Student: The target is a colicin D immunity protein domain-containing protein from Pasteurellaceae, with this sequence: MTELLKLAIDFHNKKISVNEFQELYLDKWNGGTKGATQDEQNKEISIYYATECYNPNGIYLHNGEIDEVQLRKEIAEHLRELKLVD

The starting design is a 91-residue minibinder: MTEDELEELAEELAEAFEENDFEELEELLDELAEEYGIKIAKFMTPKTVLVVIQDGGDAYLIYLRRDKDNGKVTVQFKKAFNPDKLLKLFQ

Co-folded model of the target and the binder:
């Protein structure tokens, strides 16, 4: 399990706020984790894009932007597909 | 870069990705970077492609994903909200 996926799990478990998660994830992701499996790399990329789409000002969403509810839903699904959460 | 240009590029990349033509994907991106003098970072797996484009002070993303259930490629593209956080991908 990569450090980025651990961060996503912490977010899923509400150990950090959505804005803390966005800051940390976008700062930490730099093309993928060395030694990650292909499935892990796919999910790291997918989570990166979803996190970049998150707009903390949820009432002014532009096309393609998501709020916290949608971000949590997408990240949970990605983590379930890796069998890291329920 | 205009929204129409981004959409057109995203659709061309999606067509190549759907056919698993990674050489065409690379060629399209190389031609774009050379012709318009823009910087491109690309992150590709068999199931997911992320393209990050830097154009001056703005950044753009193209996200292609192959659906595991039906094999269809979904295409999303946008102007980046956090362009400063994307600059490191070009260093």
């Amino acid at each position: 399990m990569t450090e980025l996926l651990k961060l996503a799990i912490d977010f899923h478990n509400k150990k950090i706020s959505v804005n803390e998660f966005q800051e940390l994830y976008l700062d930490k992701w730099n093309g993928g984790t060395k030694g990650a499996t292909q499935d892990e790399q796919n999910k790291e990329i997918s989570i990166y894009y979803a996190t970049e789409c998150y707009n903390p000002n949820g009432i002014y969403l532009h096309n393609g932007e998501i709020d916290e509810v949608q971000l949590r839903k997408e990240i949970a699904e990605h983590l379930r597909e890796l069998k890291l959460v329920d | 870069m205009t929204e129409d240009e981004l959409e057109e590029l995203a659709e061309e990349l999606a067509e190549a990705f759907e056919e698993n033509d990674f050489e065409e994907l690379e060629e399209l991106l190389d031609e774009l970077a050379e012709e318009y003098g823009i910087k491109i970072a690309k992150f590709m797996t068999p199931k997911t492609v992320l393209v990050v484009i830097q154009d001056g002070g703005d950044a753009y993303l193209i996200y292609l994903r192959r659906d595991k259930d039906n094999g269809k490629v979904t295409v999303q593209f946008k102007k980046a909200f956090n362009p400063d956080k994307l600059l490191k991908l070009f260093q």

Where do they meet?

Tutor: The binder's strands and third helix cover a largely helical face of the target, including Trp29, Ile45, Tyr48, Tyr49 and Glu52, bordered by loops. All structures and binding outcomes here are computed, not measured.

Student: The first step is Y63F+K78I, in the binder's third and fourth strands. What happens?

Tutor: Predicted affinity increases. Phe63 gives up a hydrogen bond to target Ser46 but adds contact with Ile45. Ile78 trades lysine's salt bridge with target Glu52 for contact with Gly64 and Glu65, still touching Tyr49 and Cys53. Nonpolar packing seems to suit this patch, though neither mutation is isolated. Both carry forward.

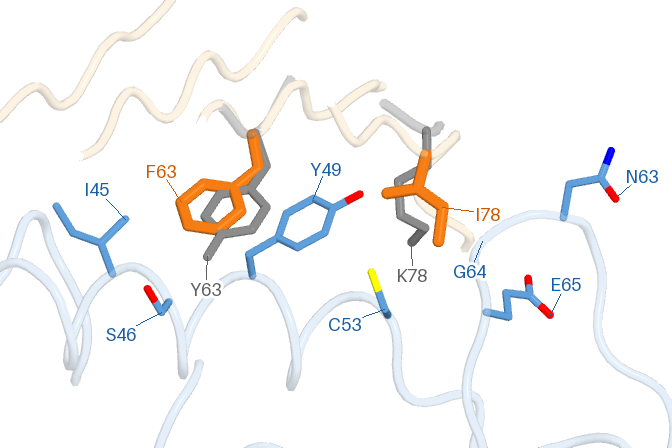
Y63F+K78I near target Ile45, Ser46, Tyr49 and Cys53, with old side chains gray, new ones orange and target residues blue. Dashes in these pictures mark polar contacts in a single prediction; some don't hold up in repeat predictions, and the text doesn't count them.

Student: What about L50V+L86G, in the second strand and third helix?

Tutor: The pair is strongly disfavored by the calculation, which finds no reliable binding arrangement. Binder Leu50 normally rests against target Trp29, Ile45 and Tyr48, while Leu86 only grazes Tyr48 and Glu52. Valine may be too short, and glycine may destabilize the helix.

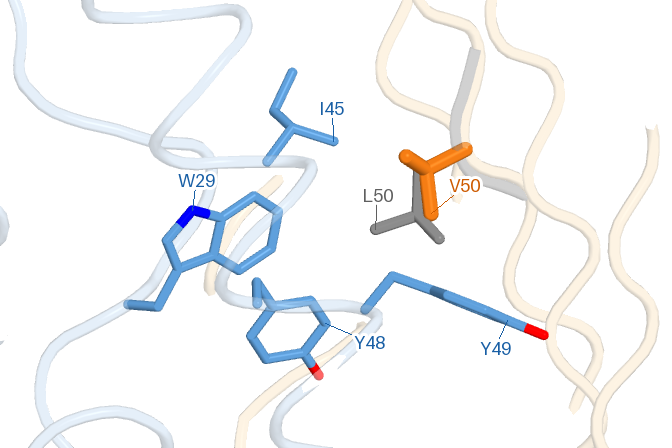
L50V laid onto the earlier pose, beside target Trp29, Ile45 and Tyr48.

Student: And E3D+L50V, with a first-helix partner instead?

Tutor: This is predicted to bind far more weakly, again without a dependable pose. Binder Glu3 hardly reaches target Asn63, so suspicion falls on the shared L50V and its shorter hydrophobic reach.

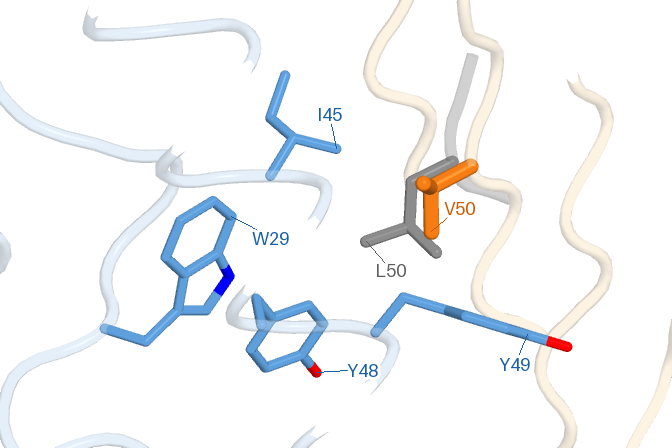
L50V with target Trp29, Ile45, Tyr48 and Tyr49.

Student: How does K47E+K85H, in a loop and the third helix, fare?

Tutor: It is predicted to bind more tightly and becomes the best design so far. Glu47 settles against target Asn42, which lysine only brushed. Lys85 had no stable partner by this stage, whereas His85 touches target Leu26 and hydrogen-bonds to Glu52. Binder Lys68 also gains a salt bridge with target Asp39. Histidine's ring plausibly suits the mixed polar and nonpolar spot, but either mutation could be responsible.

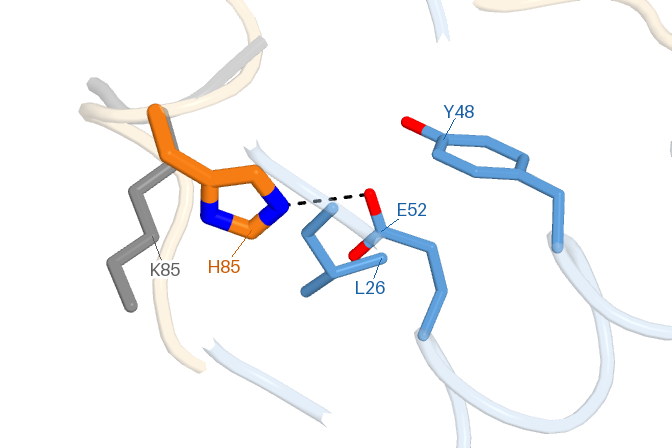
K85H beside target Leu26, Tyr48 and Glu52.

Student: What does Q76L+F81Q do, in the fourth strand and following loop?

Tutor: It is predicted to be neutral and is not kept. Leu76 touches target Tyr49 as glutamine did. Phe81 spread across target Cys53 through Pro56 and Glu65; Gln81 covers less but hydrogen-bonds to the backbone of Glu52 and Tyr54, perhaps an even trade.

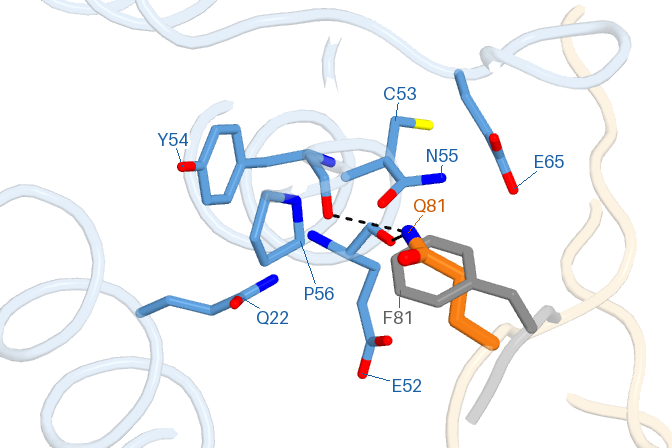
F81Q near target Glu52, Tyr54, Asn55 and Glu65.

Student: And the strand mutations T48V+I78H?

Tutor: Predicted affinity decreases. Val48 keeps threonine's contact with target Ile45 and adds Asn42. His78 hydrogen-bonds to target Tyr49 but loses isoleucine's packing, and binder Phe77 loses its backbone bond to that tyrosine. A polar ring may fit poorly here.

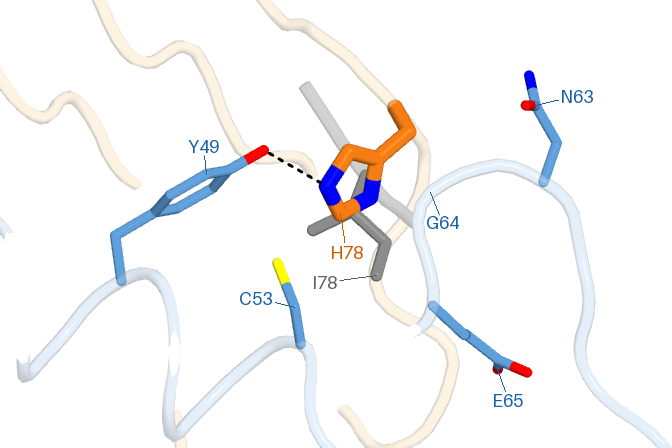
I78H near target Tyr49, Cys53, Gly64 and Glu65.

Student: What about L86N+K88F, both in the third helix?

Tutor: They are predicted to be highly deleterious, with no trustworthy complex. Binder Lys88 hydrogen-bonds to the backbone of target Leu26, Asp27 and Trp29, which a phenylalanine side chain cannot do. Asparagine replacing the hydrophobic Leu86 could also unsettle the binder.

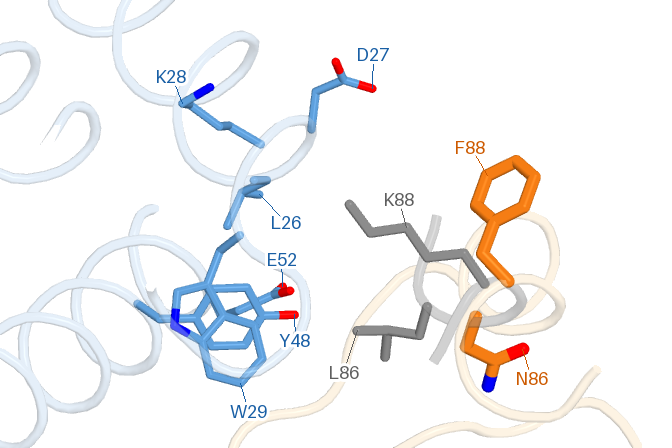
L86N+K88F laid onto the earlier pose, near target Leu26, Asp27, Trp29 and Tyr48.

Student: How does L61A+F63L, in the third strand, compare?

Tutor: Predicted affinity falls sharply. Both residues still touch target Tyr49, but Ala61 loses Glu52, and Leu63 loses Ile45 and Ser46. Binder His85 also lets go of target Glu52. The smaller side chains probably leave the central surface underfilled.

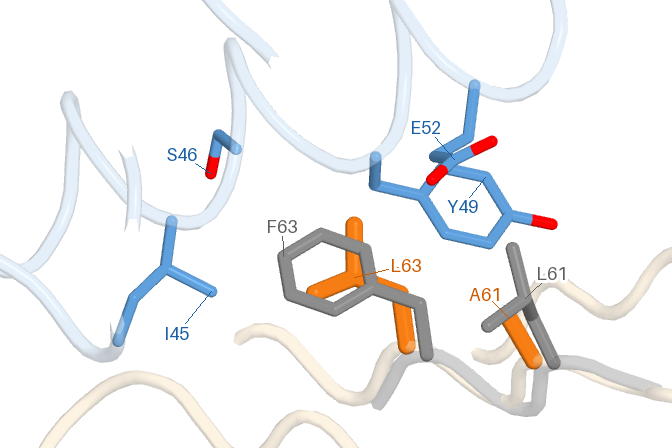
L61A+F63L facing target Ile45, Ser46, Tyr49 and Glu52.

Student: And F43V+P46E, in the first strand and next loop?

Tutor: Predicted affinity is about unchanged, so neither stays. Val43 keeps target Gly31 and exchanges Trp29 for Ile45, while Glu46 only skims Gln38, where proline rested. This edge seems tolerant.

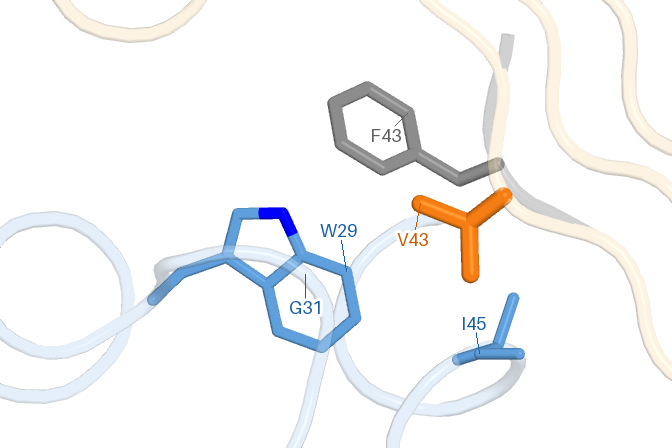
F43V near target Trp29, Gly31 and Ile45.

Student: What follows from the strand pair L50M+I78T?

Tutor: It is predicted to bind much more weakly. Met50 keeps target Ile45 and Tyr48 but swaps Trp29 for Tyr49. Thr78 hydrogen-bonds to the backbone of target Asn63, yet leaves Tyr49, Cys53 and Glu65. As with histidine, a polar bond may not repay the lost packing, though methionine could share the blame.

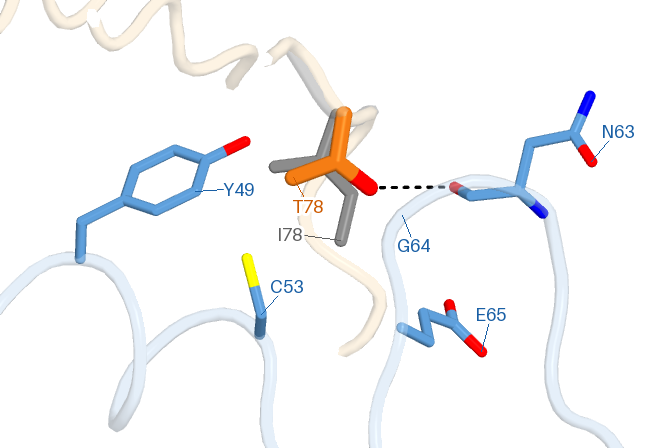
I78T near target Tyr49, Cys53, Asn63 and Gly64.

Student: And F63V+Q76I, on adjacent strands?

Tutor: The calculation strongly disfavors it and cannot place the binder with confidence. Both positions touched target Tyr49. Valine probably cannot span Ile45, Ser46 and Tyr49 as binder Phe63 does, although isoleucine's effect is not separated.

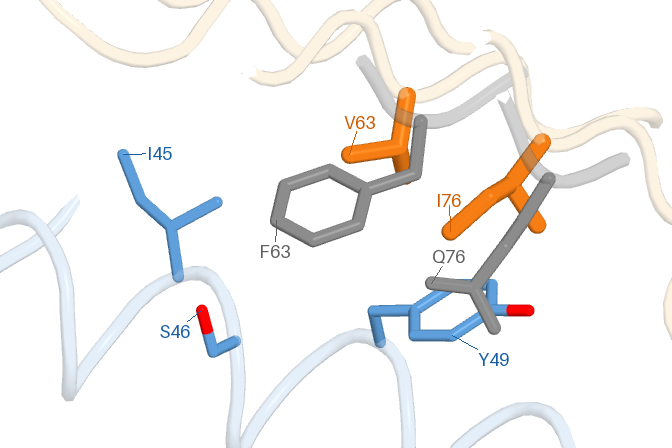
F63V+Q76I with target Ile45, Ser46 and Tyr49.

Student: What about Q76H+F81R?

Tutor: It is predicted to be neutral and is set aside. His76 maintains contact with target Tyr49. Arg81 covers less of the target loop than phenylalanine, but hydrogen-bonds to Tyr54's backbone and forms a salt bridge with Glu65, which may compensate.

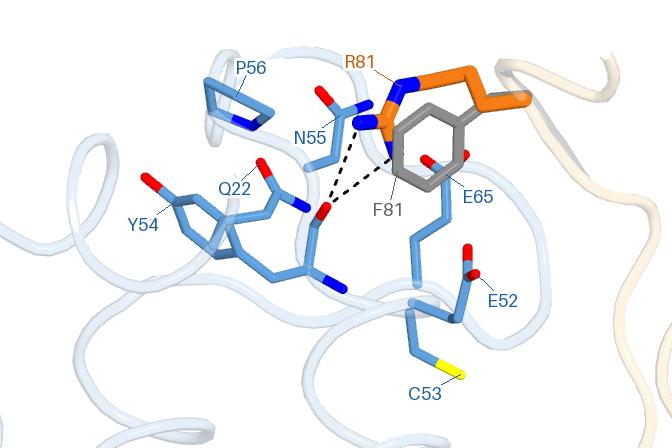
F81R beside target Tyr54, Asn55 and Glu65.

Student: How does F43M+L61F, in the first and third strands, do?

Tutor: Predicted affinity drops steeply. Met43 preserves contact with target Trp29 and Gly31, and Phe61 adds Tyr48 to Tyr49 and Glu52. However, binder Phe77 loses its backbone bond to target Tyr49. The larger ring might crowd the center, but the contacts do not clearly explain so large a loss.

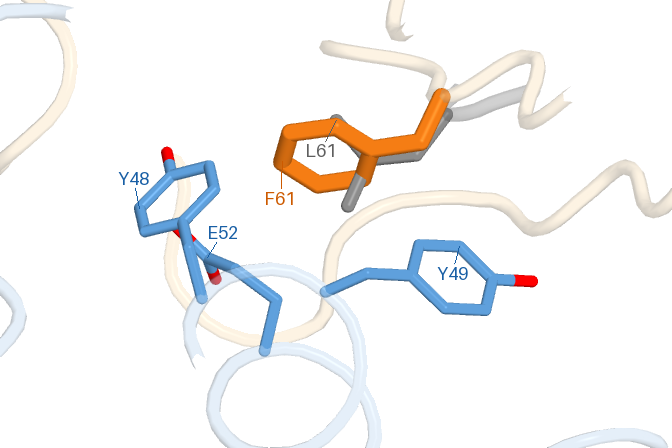
L61F against target Tyr48, Tyr49 and Glu52.

Student: And L61E+L86T?

Tutor: That is predicted to be severely deleterious, and no credible pose emerges. Replacing binder Leu61 with glutamate would put a negative charge beside target Glu52, a likely repulsion. Threonine also makes binder position 86 more polar and less suited to a helix.

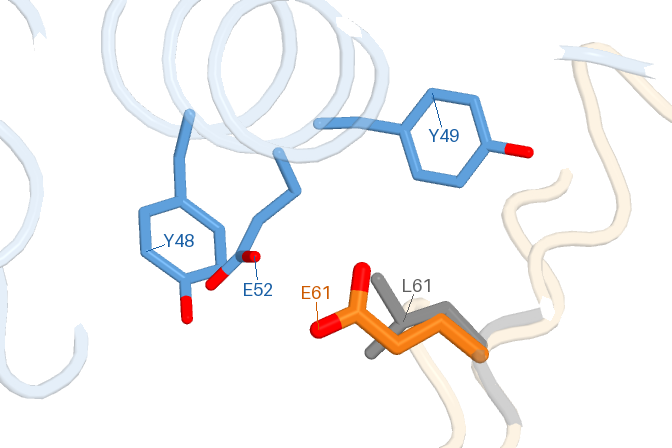
L61E laid onto the earlier pose, beside target Tyr48, Tyr49 and Glu52.

Student: What happens with T48V+F81R?

Tutor: It is predicted to be beneficial and becomes the best design so far. Val48 meets target Ile45 as threonine did, but with a wholly nonpolar side chain. Arg81 again bonds to target Tyr54's backbone and pairs with Glu65, while binder Lys68 loses its bridge to target Asp39. Each mutation appeared earlier with another partner and no predicted gain, so neither earns sole credit.

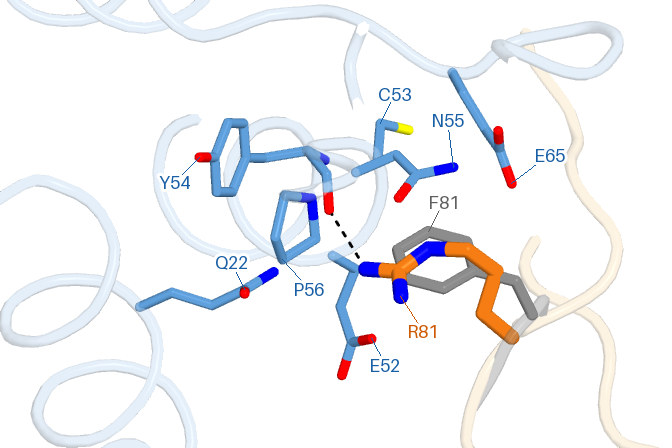
F81R near target Tyr54, Asn55, Pro56 and Glu65.

Student: And F43N+L86I?

Tutor: Predicted affinity holds about level, so they are not adopted. Asn43 leaves target Trp29, touches Ile45 and hydrogen-bonds to Gly31's backbone. Ile86 contacts target Glu52 more fully than leucine did. Unlike the earlier replacements there, it stays large and hydrophobic, which may explain the tolerance.

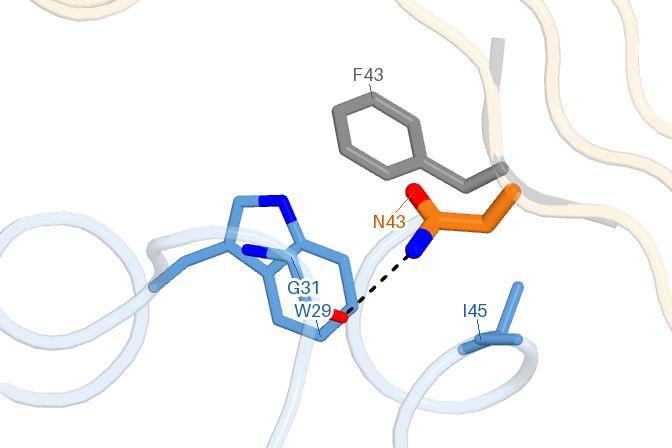
F43N beside target Trp29, Gly31 and Ile45.

Student: What about the loop mutations P46D+N70T?

Tutor: The calculation shows no real preference, and the design stays as it is. Asp46 touches target Gln38 as proline did, and binder position 70 makes no lasting contact with either side chain.

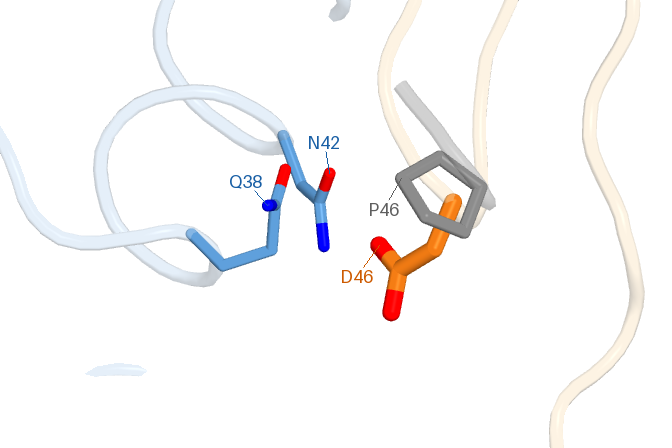
P46D near target Gln38 and Asn42.

Student: And F43N+Q76H?

Tutor: This is predicted to be neutral and is not retained. Asn43 again exchanges target Trp29 for Ile45 and a bond to Gly31's backbone, perhaps balancing the lost ring, while His76 stays against Tyr49.

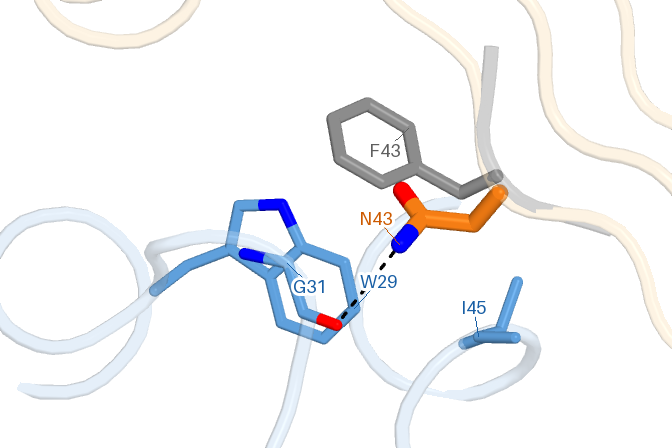
F43N with target Trp29, Gly31 and Ile45.

Student: Which design is best overall?

Tutor: The one carrying K47E+T48V+Y63F+K78I+F81R+K85H, which is predicted to bind far more tightly than the start: MTEDELEELAEELAEAFEENDFEELEELLDELAEEYGIKIAKFMTPEVVLVVIQDGGDAYLIFLRRDKDNGKVTVQFIKARNPDHLLKLFQ

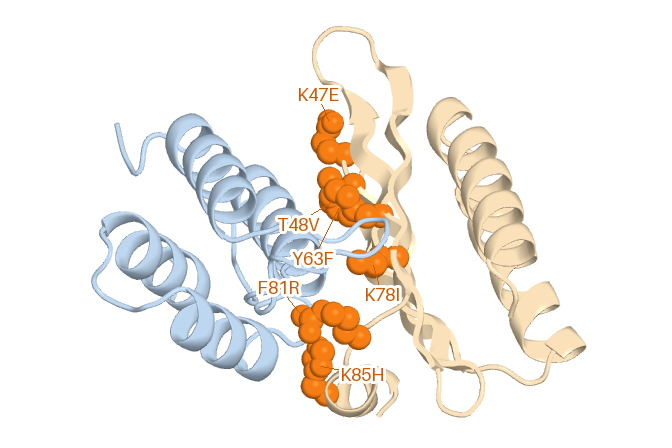
The final complex, with target pale blue, binder pale orange and side chains that differ from the start as orange spheres.

Student: So what does this target want?

Tutor: Mutations came in pairs, so individual roles are inferred. The predictions favor a closely fitted hydrophobic center: binder Leu50 against target Trp29, Ile45 and Tyr48, with Leu61, Phe63 and Ile78 around target Tyr49, and Val48 beside target Ile45.

Around it, they favor hydrogen-bond donors: binder Lys88 for the target backbone at Leu26, Asp27 and Trp29, His85 for target Glu52, and Arg81 for target Tyr54 and Glu65. Binder Glu47 sits against target Asn42. Binder positions 43, 46, 70, 76 and 81 appear tolerant, while 86 seems to need a large hydrophobic residue despite little target contact.

The predictions argue against shrinking binder positions 50, 61 or 63, placing methionine at 50 or a ring or negative charge at 61, making 78 polar, or removing the donor at 88.